Substitutions in an antibody Fv against an iron-only hydrogenase system regulator

The target is a bacterial iron-only hydrogenase system regulator, or possibly one domain of it: MDSRVSVISIIIKDEEAAGTVNELLHEFRQYIVGRMGIPYRERKVSIISVVLDAPGDVTSSLSGKLGMIDGVSAKTLTAKM

The starting Fv, numbered sequentially along each chain (H: heavy, L: light; target residues have no prefix): VH: EVQLVQSGAEVKKPGESLKISCKGSGYDFKLQFIGWVRQMPGEGLEWLGIIDLDKGRTKYSPSFQGQVTISVDKSINTAYLHWSSLKASDTAMYFCARQVYYVDDDDDDSHFYDPWGQGTLVTVSS VL: EIQMTQSPSTLSASVGDRVTITCRASQSVDSNLAWYQQKPGKAPKLLIYKASSLESGVPSRFSASGSGTEFTLTISGLQPDDFATYYCQQTEYYPLAFGQGTKVEIK

Predicted complex (target, then binder):
């Protein structure tokens, strides 16, 4: 399976979901190249950008799992290469 | 090849419990999601809910919340749809489908159902 | 919740006709829309994903377009195999939702 580079943009609107998000990211840590997080208190959200280098089905799975968490939205962009 | 095989047709009476199954093959179950769809006789498709096969996390349509339970036995790659007390209005065809989360190199990600199971007809009559 | 409305509900057509089915969402779903074909007694079959992308093995007479709230499925040169019911599905927001379906019948 060919790996591809992707960015997942995660918005956490419900602070109770942050633990679940972080547990998922930890499970996929072998694929994570980097991440950045911003607790943006003015809008009452936390924002995480995660860069992955992973097979497409792994990236798709993580994106889908994040999207199933209440109070979390995620969008994934795959790099053209 | 990914395949979803559902349990056979059921004929039940109101008040009985029922658990129907959807067994998958040909994929890594820890990465996959199964959705359930109802089709009442002569009617369209209705989304019931979805389950993460690895985590057991579920989302339900508000119309079905509390009326059915979606579960998984990941040791046998099988998702279930379960009623504790059937009603005549539960008579329908029930499909499972794999929700594919497609990530493209141009635009936003997208989801769709592929493949679908063959369907399980549930008939509830007094 | 997002409401998906298909039109027409039923369409009578002859082999060789061009037919167009419309799907409207109550709010933007970007390009997260799929189209399915279902024949009596069978499971639905994926035709189109991401609003306009043709699934592998689907005949080129099928095409689709749209984004936001308005989407179309077009069959150019209708064949006997195409008499079926067609459903759109939005996949942007939970709960996911199907249109009510469009039945394409022999005139």
């Amino acid at each position: 399976m060919d790996s591809r580079v992707s960015v997942i943009s995660i918005i956490i609107k419900d602070e109770e979901a942050a633990g679940t998000v972080n547990e998922l990211l930890h499970e996929f840590r072998q694929y994570i190249v980097g991440r950045m997080g911003i607790p943006y208190r003015e809008r009452k959200v936390s924002i995480i950008s995660v860069v992955l280098d992973a097979p497409g089905d792994v990236t798709s799975s993580l994106s889908g799992k994040l999207g199933m968490i209440d109070g979390v939205s995620a969008k994934t962009l795959t790099a053209k290469m | 090849e990914v395949q979803l095989v559902q349990s056979g047709a059921e004929v039940k009476k109101p008040g009985e419990s029922l658990k129907i199954s959807c067994k998958g093959s040909g994929y890594d179950f820890k990465l996959q999601f199964i959705g359930w769809v109802r089709q009442m006789p002569g009617e369209g498709l209705e989304w019931l809910g979805i389950i993460d096969l690895d985590k057991g996390r579920t989302k339900y349509s508000p119309s079905f919340q509390g009326q059915v339970t979606i579960s998984v036995d990941k040791s046998i790659n099988t998702a279930y749809l379960h009623w504790s007390s059937l009603k005549a209005s539960d008579t329908a065809m029930y499909f499972c489908a794999r929700q594919v989360y497609y990530v493209d190199d141009d635009d936003d990600d997208s989801h769709f159902y592929d493949p679908w199971g063959q369907g399980t007809l549930v008939t509830v009559s007094s | 919740e997002i409401q998906m409305t298909q039109s027409p509900s039923t369409l009578s057509a002859s082999v060789g006709d061009r037919v167009t089915i419309t799907c409207r969402a109550s709010q933007s779903v970007d390009s997260n829309l799929a189209w399915y074909q279902q024949k009596p007694g069978k499971a639905p079959k994926l035709l189109i994903y991401k609003a306009s992308s043709l699934e592998s093995g689907v005949p080129s007479r099928f095409s689709a377009s749209g984004s936001g709230t308005e989407f179309t499925l077009t069959i150019s040169g209708l064949q006997p195999d195409d008499f079926a019911t067609y459903y759109c599905q939005q996949t942007e927001y939970y709960p996911l939702a199907f249109g009510q379906g469009t039945k394409v019948e022999i005139k």

All structures and outcomes here are computational predictions, not experimental measurements.

Q: What does H:Phe33Asp/H:Thr58Trp/H:Asp104His do? H:Phe33 rests against Gly64, Lys65 and Met68 on a target helix, while the other two graze Met68 and Thr78, respectively.

A: It ranks far worse than the start. H:Asp33 pairs with Lys65, but the ring's packing disappears, as does H:Asp54's salt bridge to that lysine. A charge probably cannot replace nonpolar cover here, though three substitutions share the result.

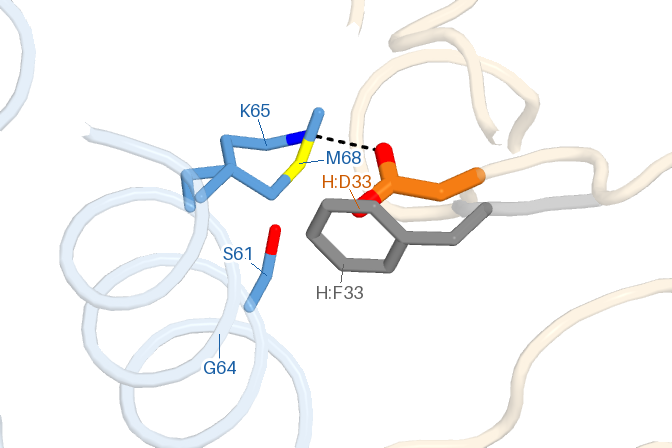
H:Phe33Asp beside Gly64, Lys65 and Met68, with the old side chain gray, the new one orange and target residues blue. Each close-up shows one of several predicted models, with close polar atoms joined by dashes; a bond that most other predictions lack is treated as absent in the text.

Q: How does H:Leu31Val/H:Ile51Lys/H:Asp105Thr fare? H:Leu31 packs against Asp57 and Ser61, with a backbone hydrogen bond to the latter. H:Ile51 brushes Met68, and H:Asp105 brushes Thr78 and Lys80.

A: Predicted affinity decreases. Valine keeps only the Ser61 packing, perhaps for lack of reach. H:Lys51 finds no steady partner, and H:Asp106 loses its salt bridge to Lys80.

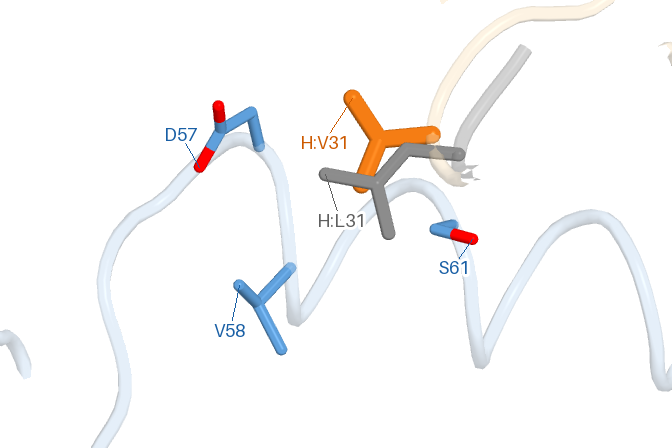
H:Leu31Val near Asp57, Val58 and Ser61.

Q: In CDR-H2, H:Arg57 lies against Met68. What follows from H:Arg57Leu?

A: The modelled interaction gets weaker. Leucine only skims Lys65 and Met68, and the H:Asp54–Lys65 salt bridge goes. Arginine's long aliphatic stem may cover the methionine better than a short, branched chain.

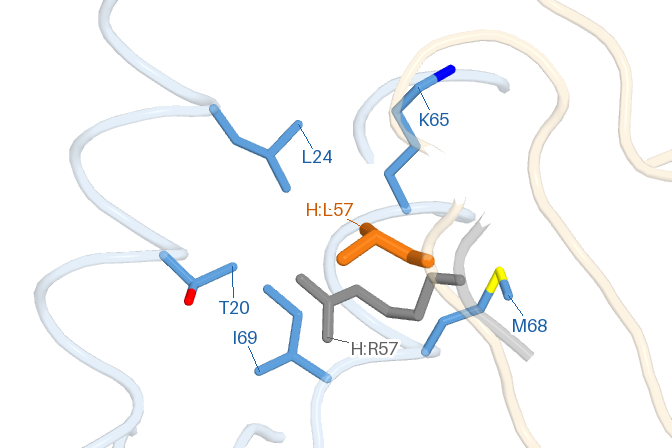
H:Arg57Leu with Lys65, Met68 and Ile69.

Q: What about H:Asp54Arg/H:Asp105Ile/H:Asp108Asn? H:Asp54 pairs with Lys65 but sits near the like-charged Glu27. H:Asp105 lightly touches Thr78 and Lys80, and H:Asp108 grazes Thr76.

A: This ranks far worse, and the complex cannot be modelled reliably. Stripping three negative charges near the target's lysines is a plausible cause.

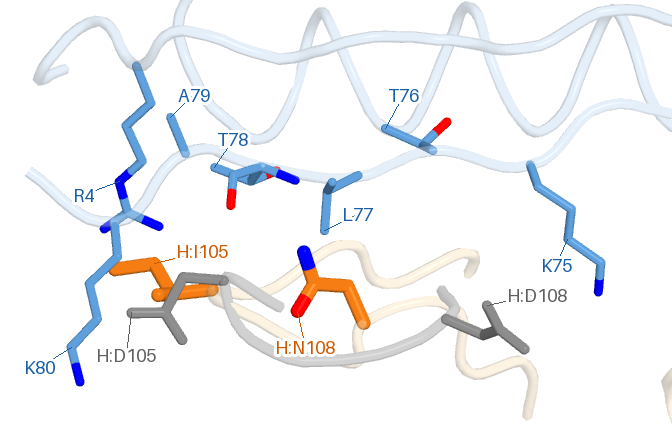
H:Asp105Ile/H:Asp108Asn near Thr76, Thr78 and Lys80.

Q: In CDR-H3, H:Tyr101 contacts Ser60, Ser63 and Gly64, with a backbone hydrogen bond to Ser60. What does H:Tyr101His bring?

A: Predicted affinity increases, making this the current lead. Histidine keeps those contacts except Ser63, and H:Asp109 gains a hydrogen bond to Thr76, although links to Arg4 and Lys80 are lost. The smaller ring may let the loop settle differently in this pose.

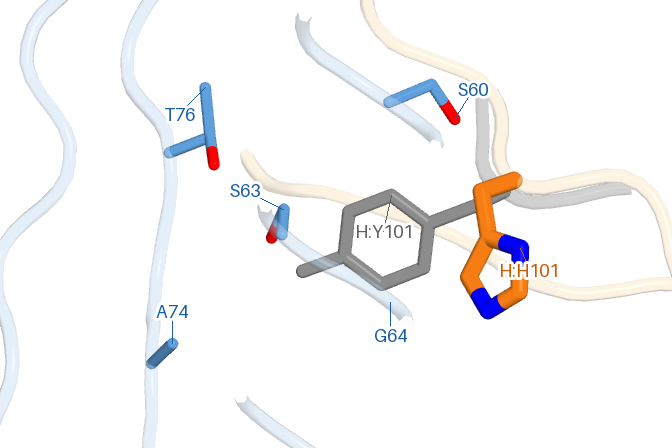
H:Tyr101His beside Ser60, Ser63 and Gly64.

Q: Where does H:Phe33Tyr/H:Lys59Thr/H:Asp105Arg take us? H:Phe33 covers Gly64, Lys65 and Met68. H:Lys59 touches Met68 and pairs with Asp70, while H:Asp105 now pairs with Arg4 and contacts Lys80.

A: The design ranks far worse, with no dependable binding pose. Two salt bridges lose their binder partners, and the new arginine could repel Arg4, so the added hydroxyl need not be responsible.

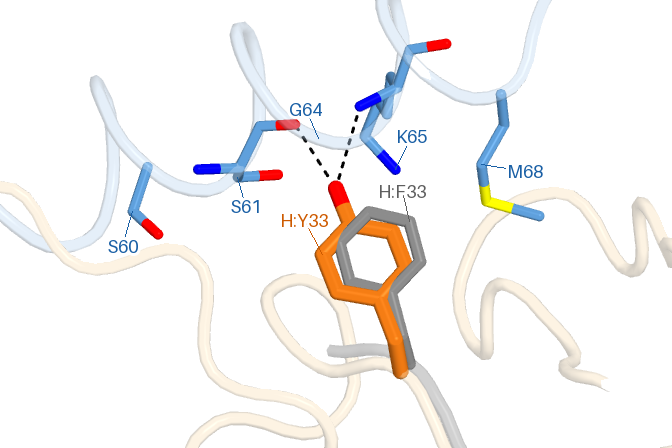
H:Phe33Tyr facing Gly64, Lys65 and Met68.

Q: And H:Phe33Trp/H:Asp105Asn/H:Asp109Glu/L:Tyr94Met? The first two positions have the contacts just described. H:Asp109 hydrogen-bonds to Ser63 and Thr76, and L:Tyr94 leans on Met68.

A: It ranks far below the current lead, and its placement is uncertain. Larger side chains may crowd the helix, but these four effects cannot be separated.

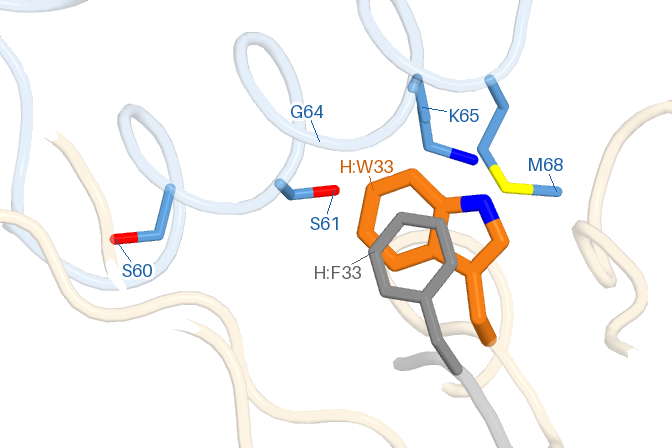
H:Phe33Trp next to Gly64, Lys65 and Met68.

Q: H:Asp106 sits loosely beside Leu77, Thr78 and Lys80. How does H:Asp106Pro compare?

A: It is expected to reduce affinity. Proline packs against Lys80 and H:Asp104 gains a salt bridge to Arg4, but H:Asp109 loses a hydrogen bond to Thr76 and H:Ile50 leaves Met68. Stiffening the loop may strain this particular arrangement.

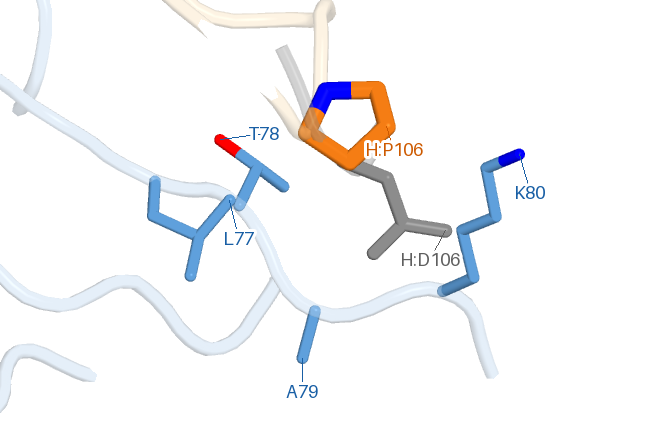
H:Asp106Pro alongside Leu77, Thr78 and Lys80.

Q: What comes of H:Lys55Asn/H:Gln99Arg/H:His101Tyr/H:Val103Glu? H:Lys55 pairs with Glu27, and H:Gln99 has no steady contact. H:His101 meets Ser60 and Gly64, and H:Val103 meets Ser60 and Thr76.

A: The modelled interaction gets stronger, and all four enter the current lead. H:Arg99 hydrogen-bonds to Ser60's side chain and backbone. The restored tyrosine now lies against Met1, Gly56, Asp57 and Ser60, and both it and H:Glu103 hydrogen-bond to Arg4. This rearrangement apparently outweighs losing the Glu27 salt bridge.

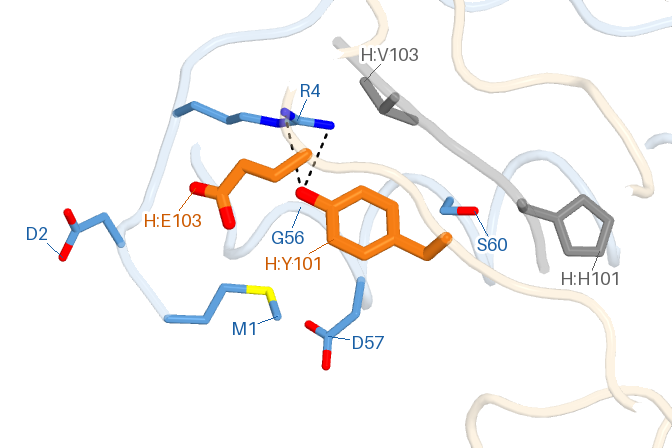
H:His101Tyr/H:Val103Glu near Arg4, Gly56, Asp57 and Ser60, with the old binder laid onto the new pose.

Q: How does H:Arg99Phe/H:Tyr101Lys/H:Asp104Met perform? The first two hold Ser60 and its surroundings, while H:Asp104 has no steady partner.

A: Predicted affinity decreases. Neither H:Phe99 nor H:Lys101 keeps a lasting contact. H:Met104 reaches Arg4 and H:Tyr102 moves onto Gly56 and Ser60, evidently without compensating.

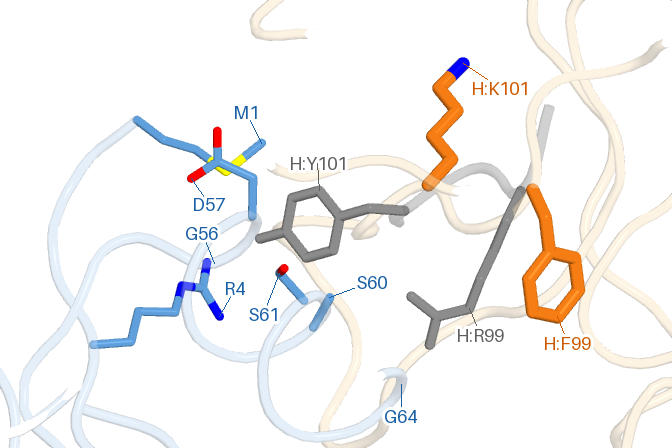
H:Tyr101Lys/H:Arg99Phe near Gly56, Asp57 and Ser60.

Q: H:Asp108 now rests on Ser60 and Thr76. What is the effect of H:Asp108Tyr?

A: The ranking barely moves, so the current lead stays. The ring covers Gly56, Thr59 and Ser60 and hydrogen-bonds to Arg4, which also pairs with H:Glu103. However, H:Tyr101 loses its own bond to Arg4, so gains and losses may cancel.

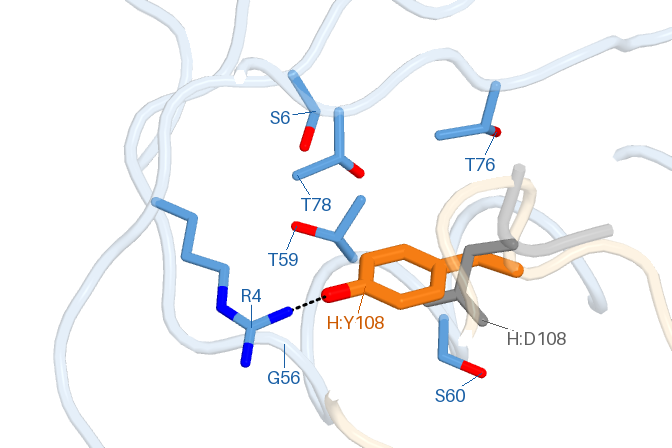
H:Asp108Tyr among Arg4, Gly56, Thr59 and Ser60.

Q: H:Arg99 hydrogen-bonds to Ser60. What happens with H:Arg99Gln alone?

A: Predicted affinity decreases sharply. Glutamine makes no steady contact, and H:Lys30, H:Leu31 and H:Tyr101 each lose one. This isolates arginine's importance: its reach and hydrogen-bond donors probably anchor the surrounding interface.

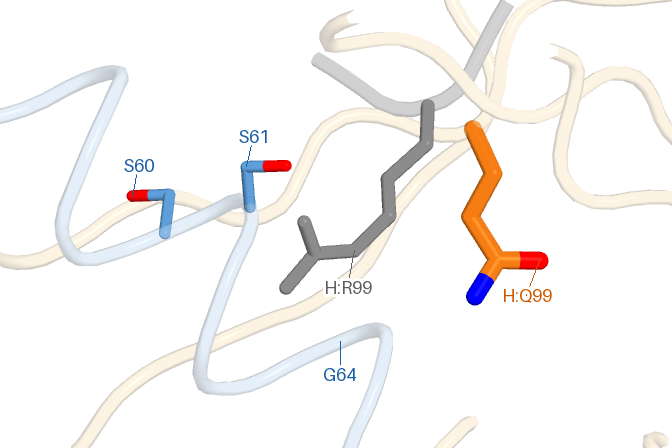
H:Arg99Gln near Ser60, Ser61 and Gly64.

Q: What of H:Gln32Asn/H:Asp106Pro/H:Asp108Tyr? H:Gln32 has no steady contact, H:Asp106 now shares a backbone hydrogen bond with Thr78, and H:Asp108 rests on Ser60 and Thr76.

A: The combination is expected to enhance affinity and becomes the current lead. H:Asn32 remains out of contact, while proline keeps the backbone pairing with Thr78 and adds a bond to it. H:Tyr108 repeats its earlier contacts, plus a backbone bond to Ser60, and H:Glu103 pairs with Arg4. Proline may suit the rearranged loop, but no single substitution can claim the gain.

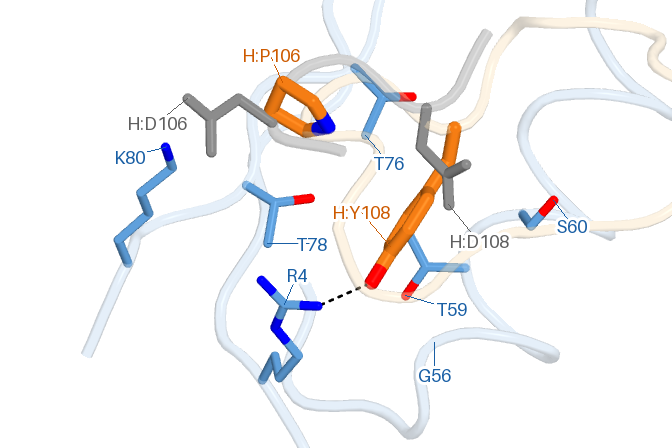
H:Asp108Tyr/H:Asp106Pro with Arg4, Thr59, Ser60 and Thr78.

Q: What does H:Val100Ala/L:Ser31Asp/L:Ser53Asn do, at three loop positions without steady target contacts?

A: Predicted affinity is essentially unchanged, and the current lead stays. The new residues also make no lasting contact, which likely explains the tie.

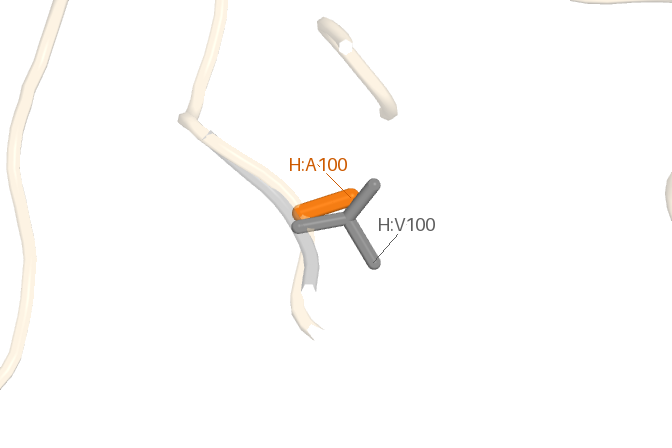
H:Val100Ala, with no target residue close enough to draw.

Q: How about H:Arg99Thr/H:Tyr108Leu/H:Asp109Gln/L:Glu92Tyr? H:Arg99 bonds to Ser60, and H:Tyr108 spans Arg4, Gly56, Thr59 and Ser60. H:Asp109 bonds to Ser63 and Thr76 and touches Lys75, which pairs with L:Glu92.

A: The modelled interaction gets much weaker. Threonine loses Ser60, leucine keeps only Thr59 and Ser60, and the other two merely graze the target. Removing both acids near Lys75 probably compounds the loss of arginine.

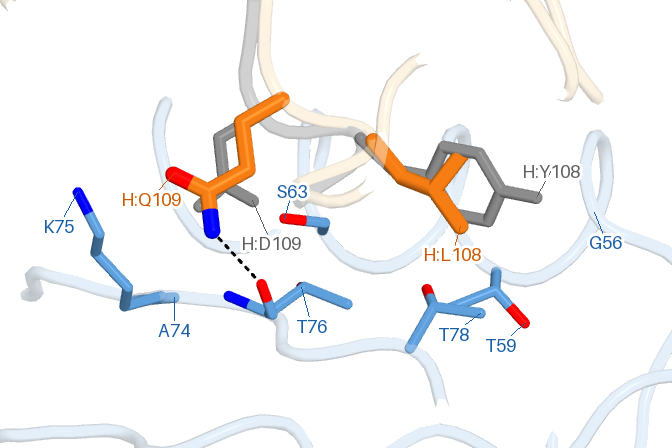
H:Tyr108Leu/H:Asp109Gln near Thr59, Ser63, Lys75 and Thr76.

Q: None of the residues replaced in H:Phe29Val/H:Tyr113Phe/L:Ser31Asp steadily touches the target. What results?

A: The design ranks about level and is not kept. The replacements stay out of contact, and H:Leu31 loses its Asp57 packing at little apparent cost.

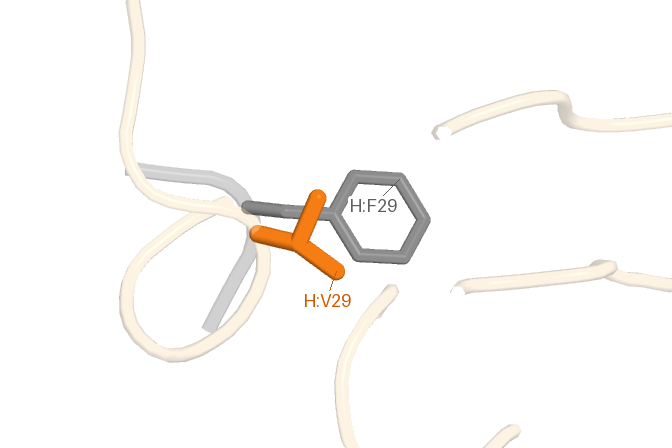
H:Phe29Val, with no target residue in drawing range.

Q: H:Phe112 in CDR-H3 has no steady target contact. What does H:Phe112Tyr change?

A: Predicted affinity holds steady, as does the current lead. The hydroxyl finds no target partner, and a new bond from H:Tyr101 to Asp57's backbone brings no evident benefit.

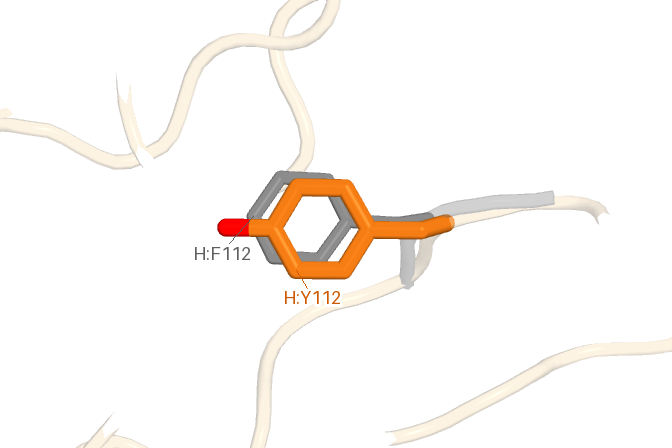
H:Phe112Tyr, with no target residue near enough to show.

The best design overall carries H:Gln32Asn/H:Lys55Asn/H:Gln99Arg/H:Val103Glu/H:Asp106Pro/H:Asp108Tyr. It ranks far better than the start and has a confidently predicted interface: VH: EVQLVQSGAEVKKPGESLKISCKGSGYDFKLNFIGWVRQMPGEGLEWLGIIDLDNGRTKYSPSFQGQVTISVDKSINTAYLHWSSLKASDTAMYFCARRVYYEDDPDYDSHFYDPWGQGTLVTVSS VL: EIQMTQSPSTLSASVGDRVTITCRASQSVDSNLAWYQQKPGKAPKLLIYKASSLESGVPSRFSASGSGTEFTLTISGLQPDDFATYYCQQTEYYPLAFGQGTKVEIK

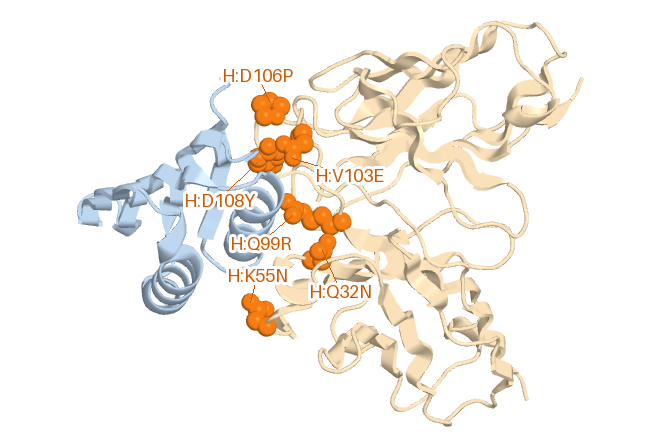
The final complex, target pale blue and binder pale orange, with side chains that differ from the start as orange spheres.

What does this target want? Along its helix, the predictions favor arginine at H:99 bonding to Ser60, with tyrosines at H:101 and H:108 covering the small residues nearby. They also favor H:Leu31 against Ser61, H:Phe33 over Gly64 and Met68, and the long H:Arg57 and H:Lys59 beside Met68, the latter pairing with Asp70. Support is clearest for the two arginines, each replaced on its own.

Around this core, the favored design sets acids against basic residues: H:Asp52 and H:Asp54 at Lys65, H:Glu103 at Arg4 and L:Glu92 at Lys75. H:Asp109 and the backbone of H:Pro106 hold the strand at Thr76 and Thr78, though proline's value depends on context.

The predictions argue against shortening either arginine, removing several acids together or disturbing H:Phe33, whose replacements all ranked far worse, albeit always alongside other substitutions. Changes confined to positions without target contacts offer little predicted gain.